Side-chain changes in a minibinder against an Actinomycetes deaminase

The target, a CMP/dCMP-type deaminase domain-containing protein from Actinomycetes: MSDLDVRPDWDTYFIGIATAVAARGDCCRCRVGAVVVGPDRRIVSTGYNGSYPGGPSCSAGECPRCLSKVPSGTSYEYCVETHAEANALLYADWASCQGSTIYITRSACKDCLKLIKSAGVHRIVYQDHGGVDALQLRSVG

The starting minibinder, 81 residues long: ETAREAIERLMKEVFDMSFDQQERVLSRIADRFGFDAILREIEALIREKREEGDYEGMSKVHVFLVLVIMFKRYMAERARQ

The predicted pose of the binder on its target:
């Protein structure tokens, strides 16, 4: 069977796009990518981990986590840079996030999960050591 | 109530609010203090948490910063009709 004969399902497809986005991650120890996709399967926004404007940068040596002895790819929630999922939302049109799915190359941190729910995202698809998994969300109020 | 005090209070509550409630409370602090002052205080708080080594606290302030920036953009779009 040729690889050209196999189309990934939508979740595999968009996780693949998030993986490509992750390559731009500014952290030398952990690169994460995120893609927000509307109910119509159109991309709303992308984001990778990196500084907010005027904030500290991992590539500039300004992140204590990156300067510490923690293993590479761990303790992502303590990075001084903005997480990929938050950056994807930061540049998204708020209204367009309603009913969307966010794809992340790592599980969302606890604080970013609150932001994702607040933006009206209905579903998170994430990648971890067990492969691709999903979490359904409910909007508050 | 100072801008700092409002920010610290809202960070604890805002993510449990509905969209309409969020719009209402964020509009109120924006009208009272101005976005520039709010953003300056949020960034100062991030720096304080980083200097203290409170990276868990810093993470919480970061997501609030993102919410405020998204809201600022949303309000600018709404004003244009």
């Amino acid at each position: 069977m040729s690889d050209l004969d196999v189309r990934p399902d939508w979740d595999t497809y968009f996780i693949g796009i998030a993986t490509a986005v992750a390559a731009r991650g500014d952290c030398c120890r952990c690169r994460v990518g995120a893609v927000v996709v509307g109910p119509d399967r159109r991309i709303v926004s992308t984001g990778y981990n990196g500084s907010y404007p005027g904030g500290p940068s991992c590539s500039a040596g300004e992140c204590p986590r990156c300067l510490s002895k923690v293993p590479s790819g761990t303790s992502y929630e303590y990075c001084v840079e903005t997480h990929a999922e938050a950056n994807a939302l930061l540049y998204a049109d708020w209204a367009s996030c309603q009913g969307s799915t966010i794809y992340i190359t790592r599980s969302a941190c606890k604080d970013c999960l609150k932001l994702i729910k607040s933006a009206g995202v209905h579903r998170i698809v994430y990648q971890d050591h067990g492969g691709v998994d999903a979490l359904q969300l409910r909007s508050v109020g | 109530e100072t801008a700092r005090e409002a920010i610290e209070r809202l960070m604890k509550e805002v993510f449990d609010m509905s969209f309409d409630q969020q719009e209402r409370v964020l509009s109120r602090i924006a009208d009272r203090f101005g976005f520039d002052a709010i953003l300056r205080e949020i960034e100062a708080l991030i720096r304080e948490k980083r200097e203290e080594g409170d990276y868990e606290g810093m993470s919480k302030v970061h997501v609030f910063l993102v919410l405020v920036i998204m809201f600022k953009r949303y309000m600018a779009e709404r004003a244009r009709q």

The binder's fourth helix lies across a hydrophobic target patch formed by Leu89, Leu90, Trp94 and Leu115, and also reaches the target's Tyr52, Val80 and acidic Asp111. The other helices contribute smaller contacts.

All structures and binding outcomes here are computed predictions, not measurements. Each trial alters the template, the best design so far, and is compared with it.

Trial 1. What do Gln22→Arg in helix 2 and His62→Tyr in helix 4 do?

Result: Predicted binding is stronger, and both changes enter the template. Tyr62 keeps histidine's contact with target Tyr52, trades Val80 for Thr82 and Ala86, and hydrogen-bonds to Asn87. Arg22 lies against target Ser118, glutamine's former partner, and bonds to its backbone. Longer reach may help at either position.

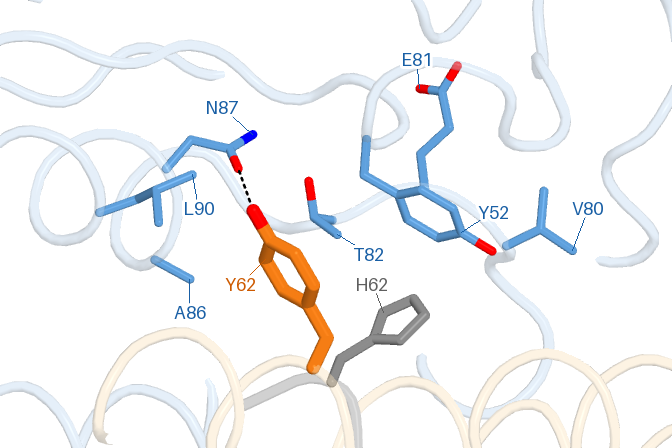
His62→Tyr near target Tyr52, Thr82 and Asn87, with the old side chain gray, the new one orange and target residues blue. Only one of the repeated predictions is pictured each time, with dashes for its possible hydrogen bonds; some don't hold up in repeat predictions, and the text doesn't count them.

Trial 2. How do Lys60→Arg and Leu67→Phe, both in helix 4, fare?

Result: The pair brings a large predicted loss and is dropped. Arg60 touches target Asp111 without lysine's salt bridge. Phe67 reaches beyond target Leu115 to Trp94 and Ser118, while binder Arg22 loses its hold on Ser118. Crowding by the ring or the missing salt bridge could be responsible.

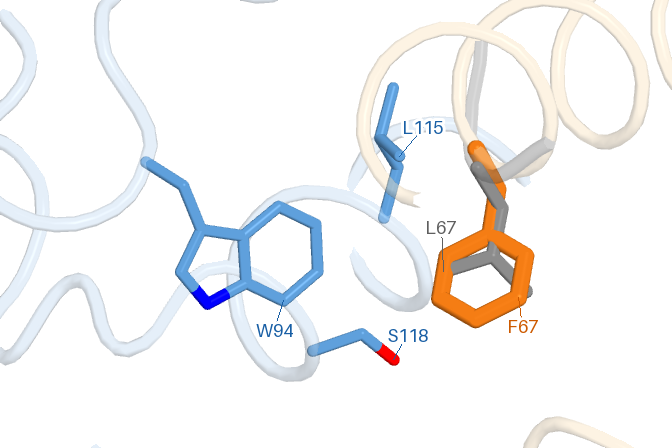
Leu67→Phe near target Trp94, Leu115 and Ser118, with the old binder overlaid on the new pose.

Trial 3. What follows from Tyr62→Gln and Arg73→Asn in helix 4?

Result: Predicted binding is essentially unchanged, and the template stays. Gln62 replaces tyrosine's contacts with a hydrogen bond to the backbone of target Val80. The shorter Asn73 loses arginine's backbone bonds to target Leu90 and Ala92. New contacts elsewhere, including a bond from binder Ser59 to target Asp111, may compensate.

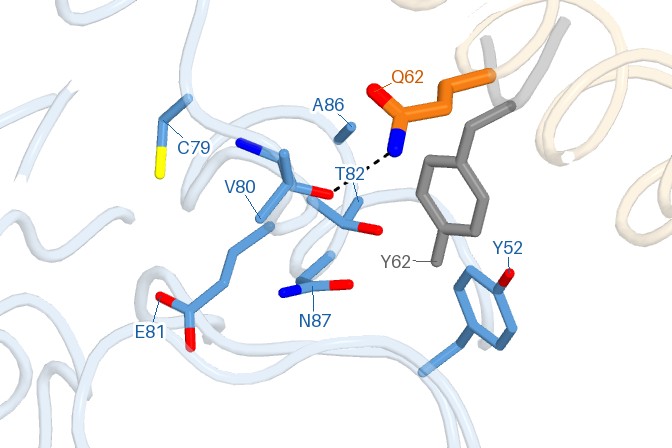
Tyr62→Gln near target Tyr52, Val80 and Asn87.

Trial 4. What about Phe15→Asn in helix 1 with Leu67→Trp?

Result: The variant scores far below the template and is discarded. Phe15 rests against target Lys114 and Leu115, whereas Asn15 only grazes Lys114. Trp67 still meets Leu115, but the binder shifts and its Arg22 moves from target Ser118 toward the like-charged Lys114. Lost hydrophobic cover and added bulk are both plausible causes.

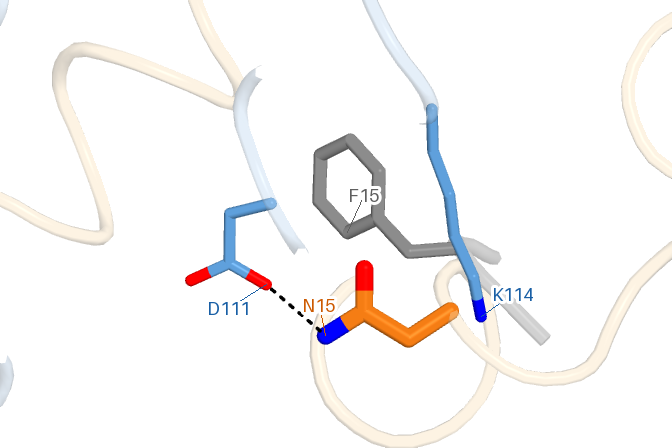
Phe15→Asn near target Asp111 and Lys114, with the old binder overlaid on the new pose.

Trial 5. What happens with Arg22→Ala and, in helix 3, Arg50→Lys?

Result: Predicted binding is much weaker, so both arginines stay. In the template, Arg22 bonds to the backbone of target Ser118, and Arg50 bonds to target Tyr52 and touches Pro56. The variant cannot be placed reliably, so its contacts offer no explanation.

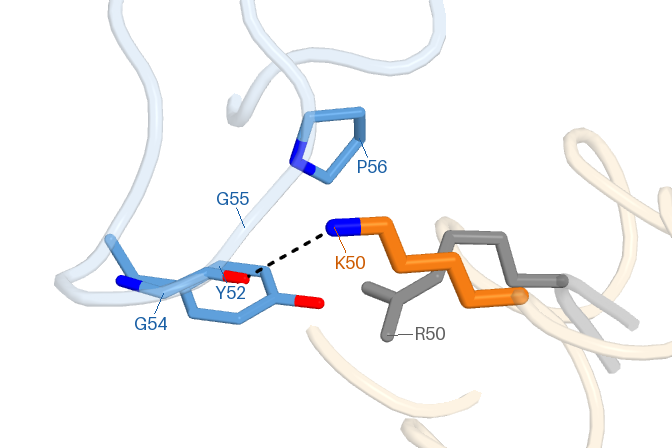
Arg50→Lys near target Tyr52 and Pro56.

Trial 6. How does the design respond to Glu8→Lys in helix 1 and Phe19→Ala in helix 2?

Result: The pair is predicted to be beneficial and is carried forward. Position 8 has no lasting target contact before or after, and Ala19 gives up phenylalanine's contact with target Trp94. The contacts do not explain this gain.

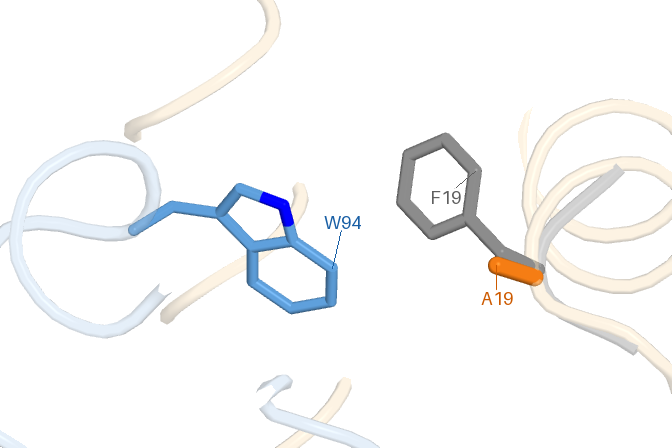
Phe19→Ala beside target Trp94.

Trial 7. What comes of Tyr62→Asn with Leu67→Lys?

Result: Predicted binding is greatly reduced, and neither change is kept. The template sets Tyr62 against target Tyr52, Thr82 and Ala86, and Leu67 against target Trp94 and Leu115. The variant finds no dependable binding position. A charge facing hydrophobic residues may be costly, although the lost ring could also contribute.

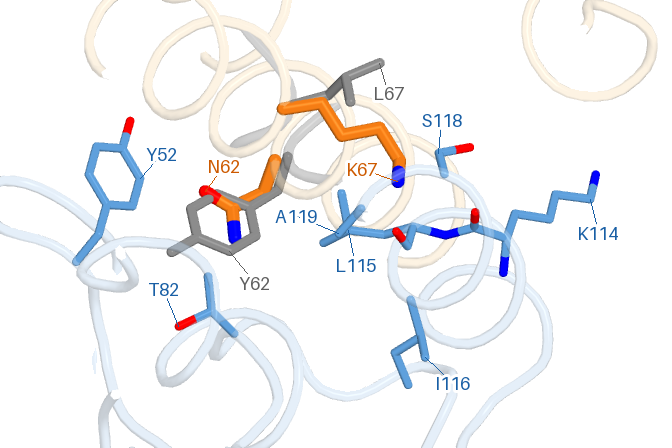
Tyr62→Asn and Leu67→Lys near target Tyr52, Thr82 and Leu115, with the variant overlaid on the earlier pose.

Trial 8. What does Met70→Tyr in helix 4 do alone?

Result: It is predicted to be strongly deleterious and is rejected. Met70 fits against target Leu89 and Trp94, but with tyrosine the binder's placement becomes uncertain. A broad, rigid ring probably cannot follow the space that a flexible chain occupies.

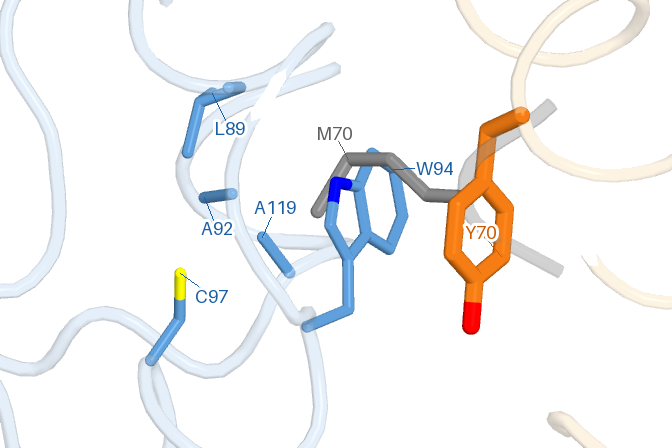
Met70→Tyr near target Leu89, Trp94 and Ala119.

Trial 9. And Tyr62→Glu by itself?

Result: There is a large predicted loss, so tyrosine remains. Glu62 only brushes target Val80, Glu81 and Thr82, losing the ring's packing and the bond to Asn87. Since uncharged glutamine is tolerated in trial 3, albeit alongside another change, the negative charge is a likely problem.

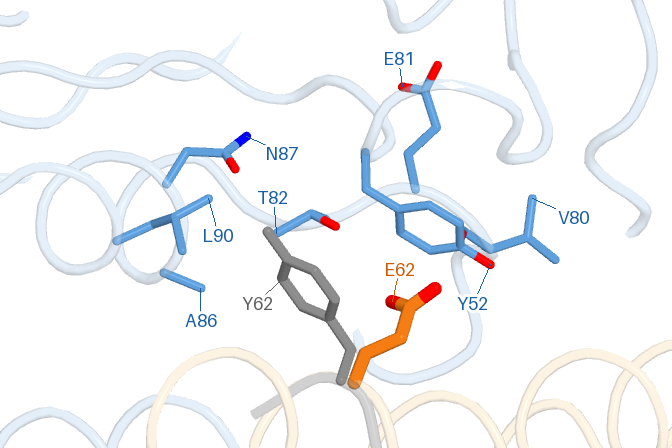
Tyr62→Glu near target Val80, Glu81 and Thr82.

Trial 10. What is the effect of Ser59→Asn in helix 4?

Result: Predicted binding is improved, and Asn59 joins the template. Serine only skims target Asp111, while the longer amide also lightly reaches His83 and Cys109. Salt bridges appear from binder Arg50 to target Glu62 and from binder Glu56 to target Lys110, so the benefit may be indirect.

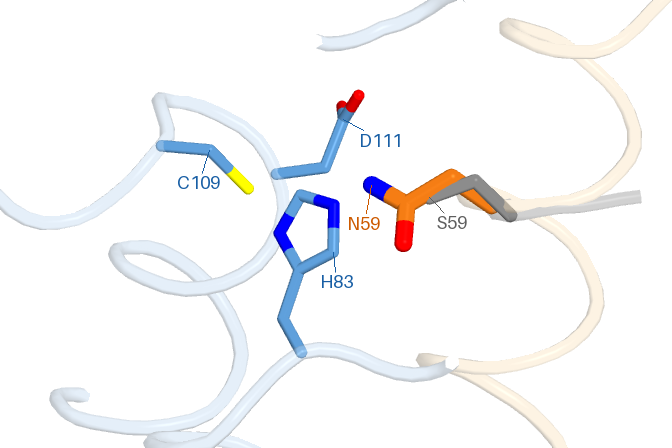
Ser59→Asn near target His83, Cys109 and Asp111.

Trial 11. How does Arg50→Tyr compare?

Result: It is predicted to be neutral and is not adopted. Tyr50 keeps the contact with target Pro56 and adds Val80, but forfeits the salt bridge to target Glu62. Extra packing seems to balance the lost charge pair.

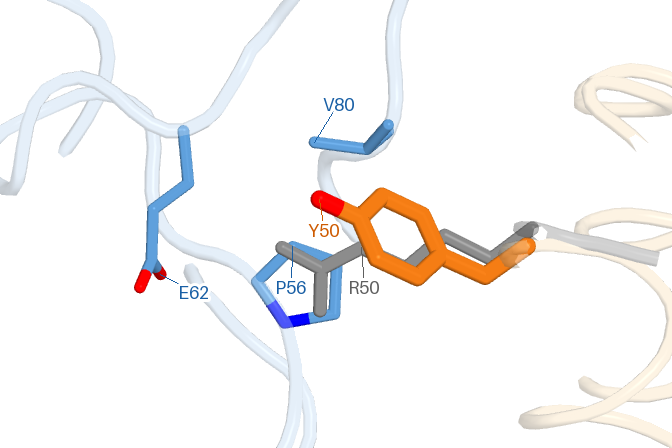
Arg50→Tyr near target Pro56, Glu62 and Val80.

Trial 12. What do Met70→Arg and Glu77→Lys, late in helix 4, do together?

Result: The variant scores about level with the template, which stays. Arg70 retains methionine's contacts with target Leu89 and Trp94, loses Ala119, and bonds to the backbone of Leu89 and Ala92. Lys77 forms a salt bridge with target Asp93. Losses elsewhere, including binder Arg73's bond to Ala92, may offset these additions.

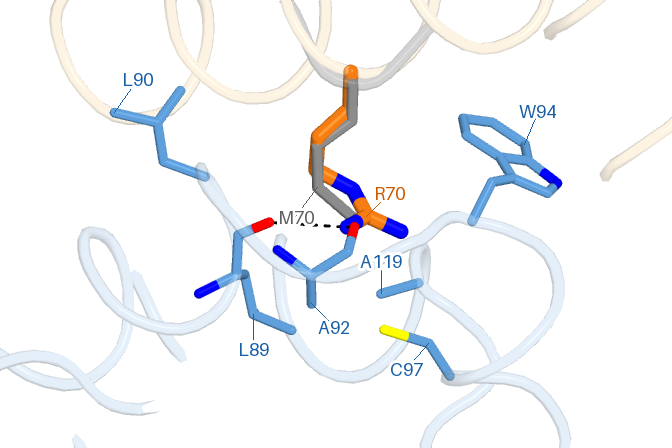
Met70→Arg near target Leu89, Ala92 and Trp94.

Trial 13. What does Glu77→Lys do on its own?

Result: Predicted binding is about the same, and the change is left out. A salt bridge replaces glutamate's like-charge approach to target Asp93. Near the helix end, water may screen either interaction enough that it matters little.

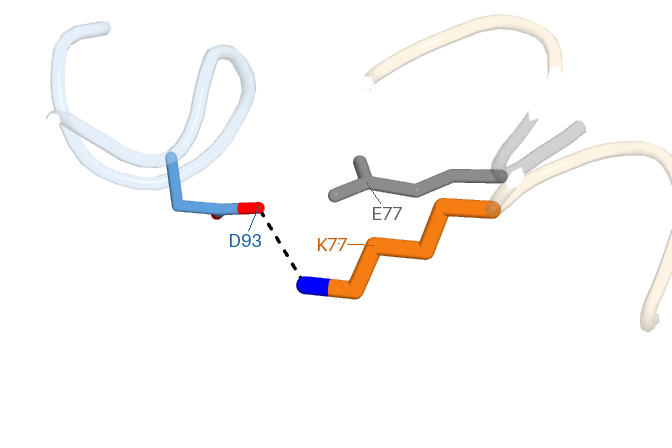
Glu77→Lys beside target Asp93.

Trial 14. What if Phe15→Tyr accompanies Met70→Arg?

Result: Predicted binding is weaker, and the template stands. Tyr15 keeps target Lys114 but loses Leu115 and Ser118, while Arg70 bonds to the backbone as before. Given trial 12, a hydroxyl ill-suited to the hydrophobic contact at position 15 is the likelier cause, though it is not tested alone.

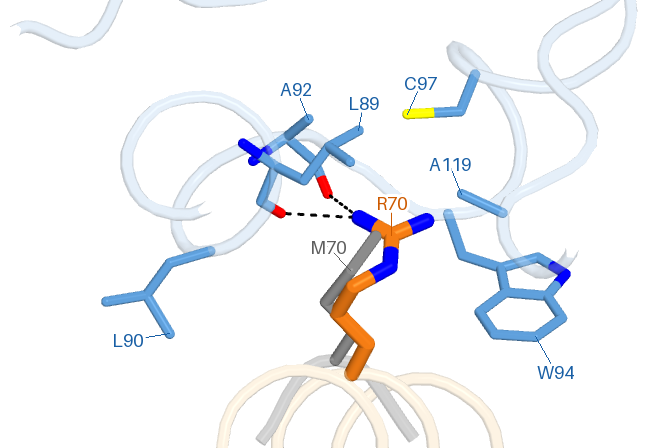
Met70→Arg beside target Leu89, Ala92 and Trp94.

Trial 15. How about Met58→Phe in helix 4 with Met70→Arg?

Result: The combination is predicted to be neutral, and both methionines remain. Phe58 meets target Thr82 in place of Pro56 and Val80. Arg70 repeats its backbone bonds, while binder Glu56 loses its bridge to target Lys110. The exchanges appear to even out.

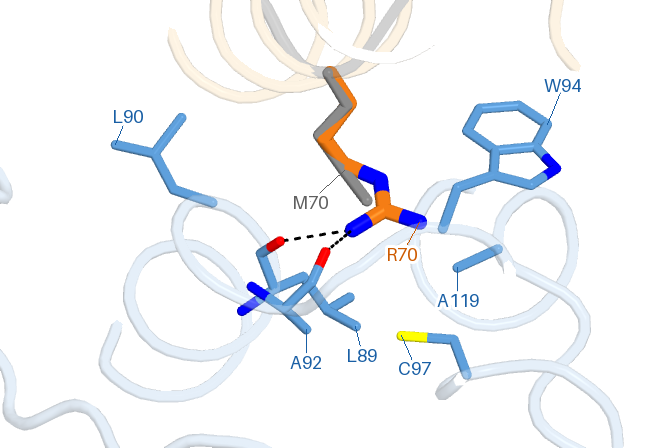
Met70→Arg near target Leu89, Ala92 and Trp94, with the old binder overlaid on the new pose.

Trial 16. Where do Leu67→Gln and Arg73→Tyr lead?

Result: The variant scores far below the template and is set aside. It has no trustworthy modelled position, whereas the template puts Leu67 on target Leu115 and bonds Arg73 to the backbone of target Leu90 and Ala92. Trial 3 tolerates losing those bonds, so polarity at 67 or a ring at 73 seems more suspect.

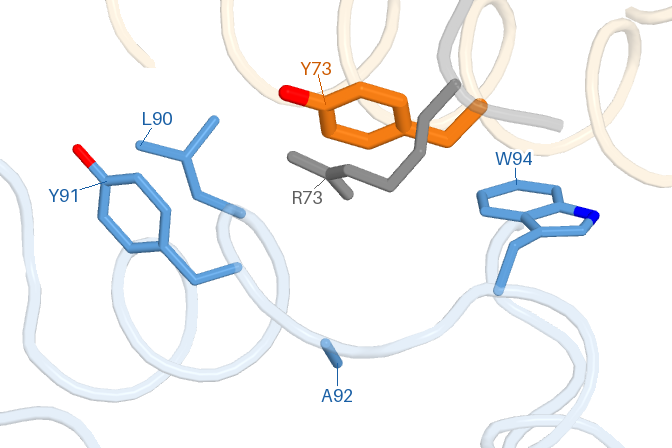
Arg73→Tyr near target Leu90, Tyr91 and Ala92.

Trial 17. What happens when Met70→Arg is paired with Glu77→Arg?

Result: Predicted binding is effectively unchanged, and the template is retained. Arg77 pairs with target Asp93, and Arg70 again bonds to the target backbone. Binder Leu67 loses target Leu115 and binder Arg73 loses its Ala92 bond, perhaps cancelling any benefit.

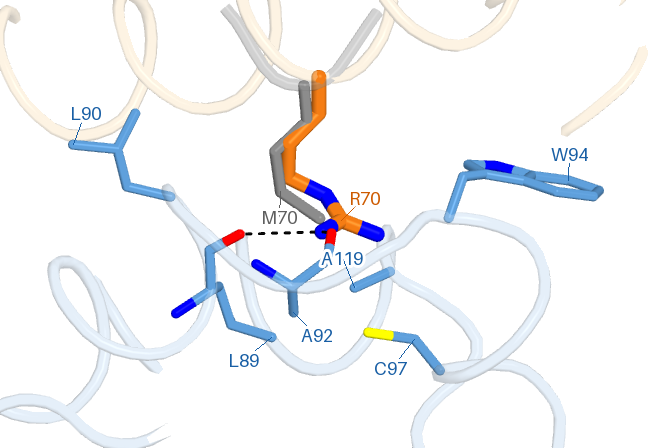
Met70→Arg among target Leu89, Ala92 and Trp94.

The best design comes from trial 10. It carries Glu8→Lys, Phe19→Ala, Gln22→Arg, Ser59→Asn and His62→Tyr, has a confidently modelled interface, and is predicted to bind far more strongly than the starting design.

Its sequence: ETAREAIKRLMKEVFDMSADQRERVLSRIADRFGFDAILREIEALIREKREEGDYEGMNKVYVFLVLVIMFKRYMAERARQ

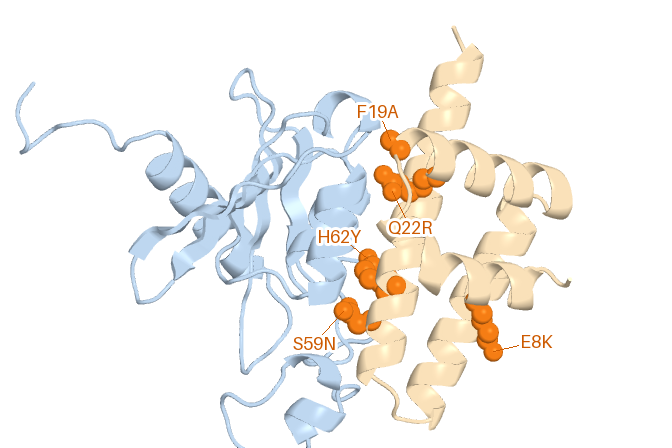
The final complex, with the target pale blue, the binder pale orange and side chains that differ from the start as orange spheres.

What does this target want from a binder? The predictions favor a hydrophobic helix face, with binder Val66, Leu67, Ile69, Met70 and Tyr74 covering target Leu89, Leu90, Trp94 and Leu115, assisted by binder Phe15. They favor tyrosine at 62, reaching target Asn87, and a flexible chain at 70, where arginine appears tolerated. Around this core, they favor asparagine at 59 and designs that keep Arg22 on target Ser118, with Arg50, Glu56 and Lys60 meeting opposite charges.

The predictions argue against glutamate at 62 and tyrosine at 70. Aromatic or polar replacements for Leu67, and more polar ones for Phe15, also look risky, although that evidence comes only from paired changes. An extra salt bridge at 77 or extra backbone bonds at 70 bring no predicted gain.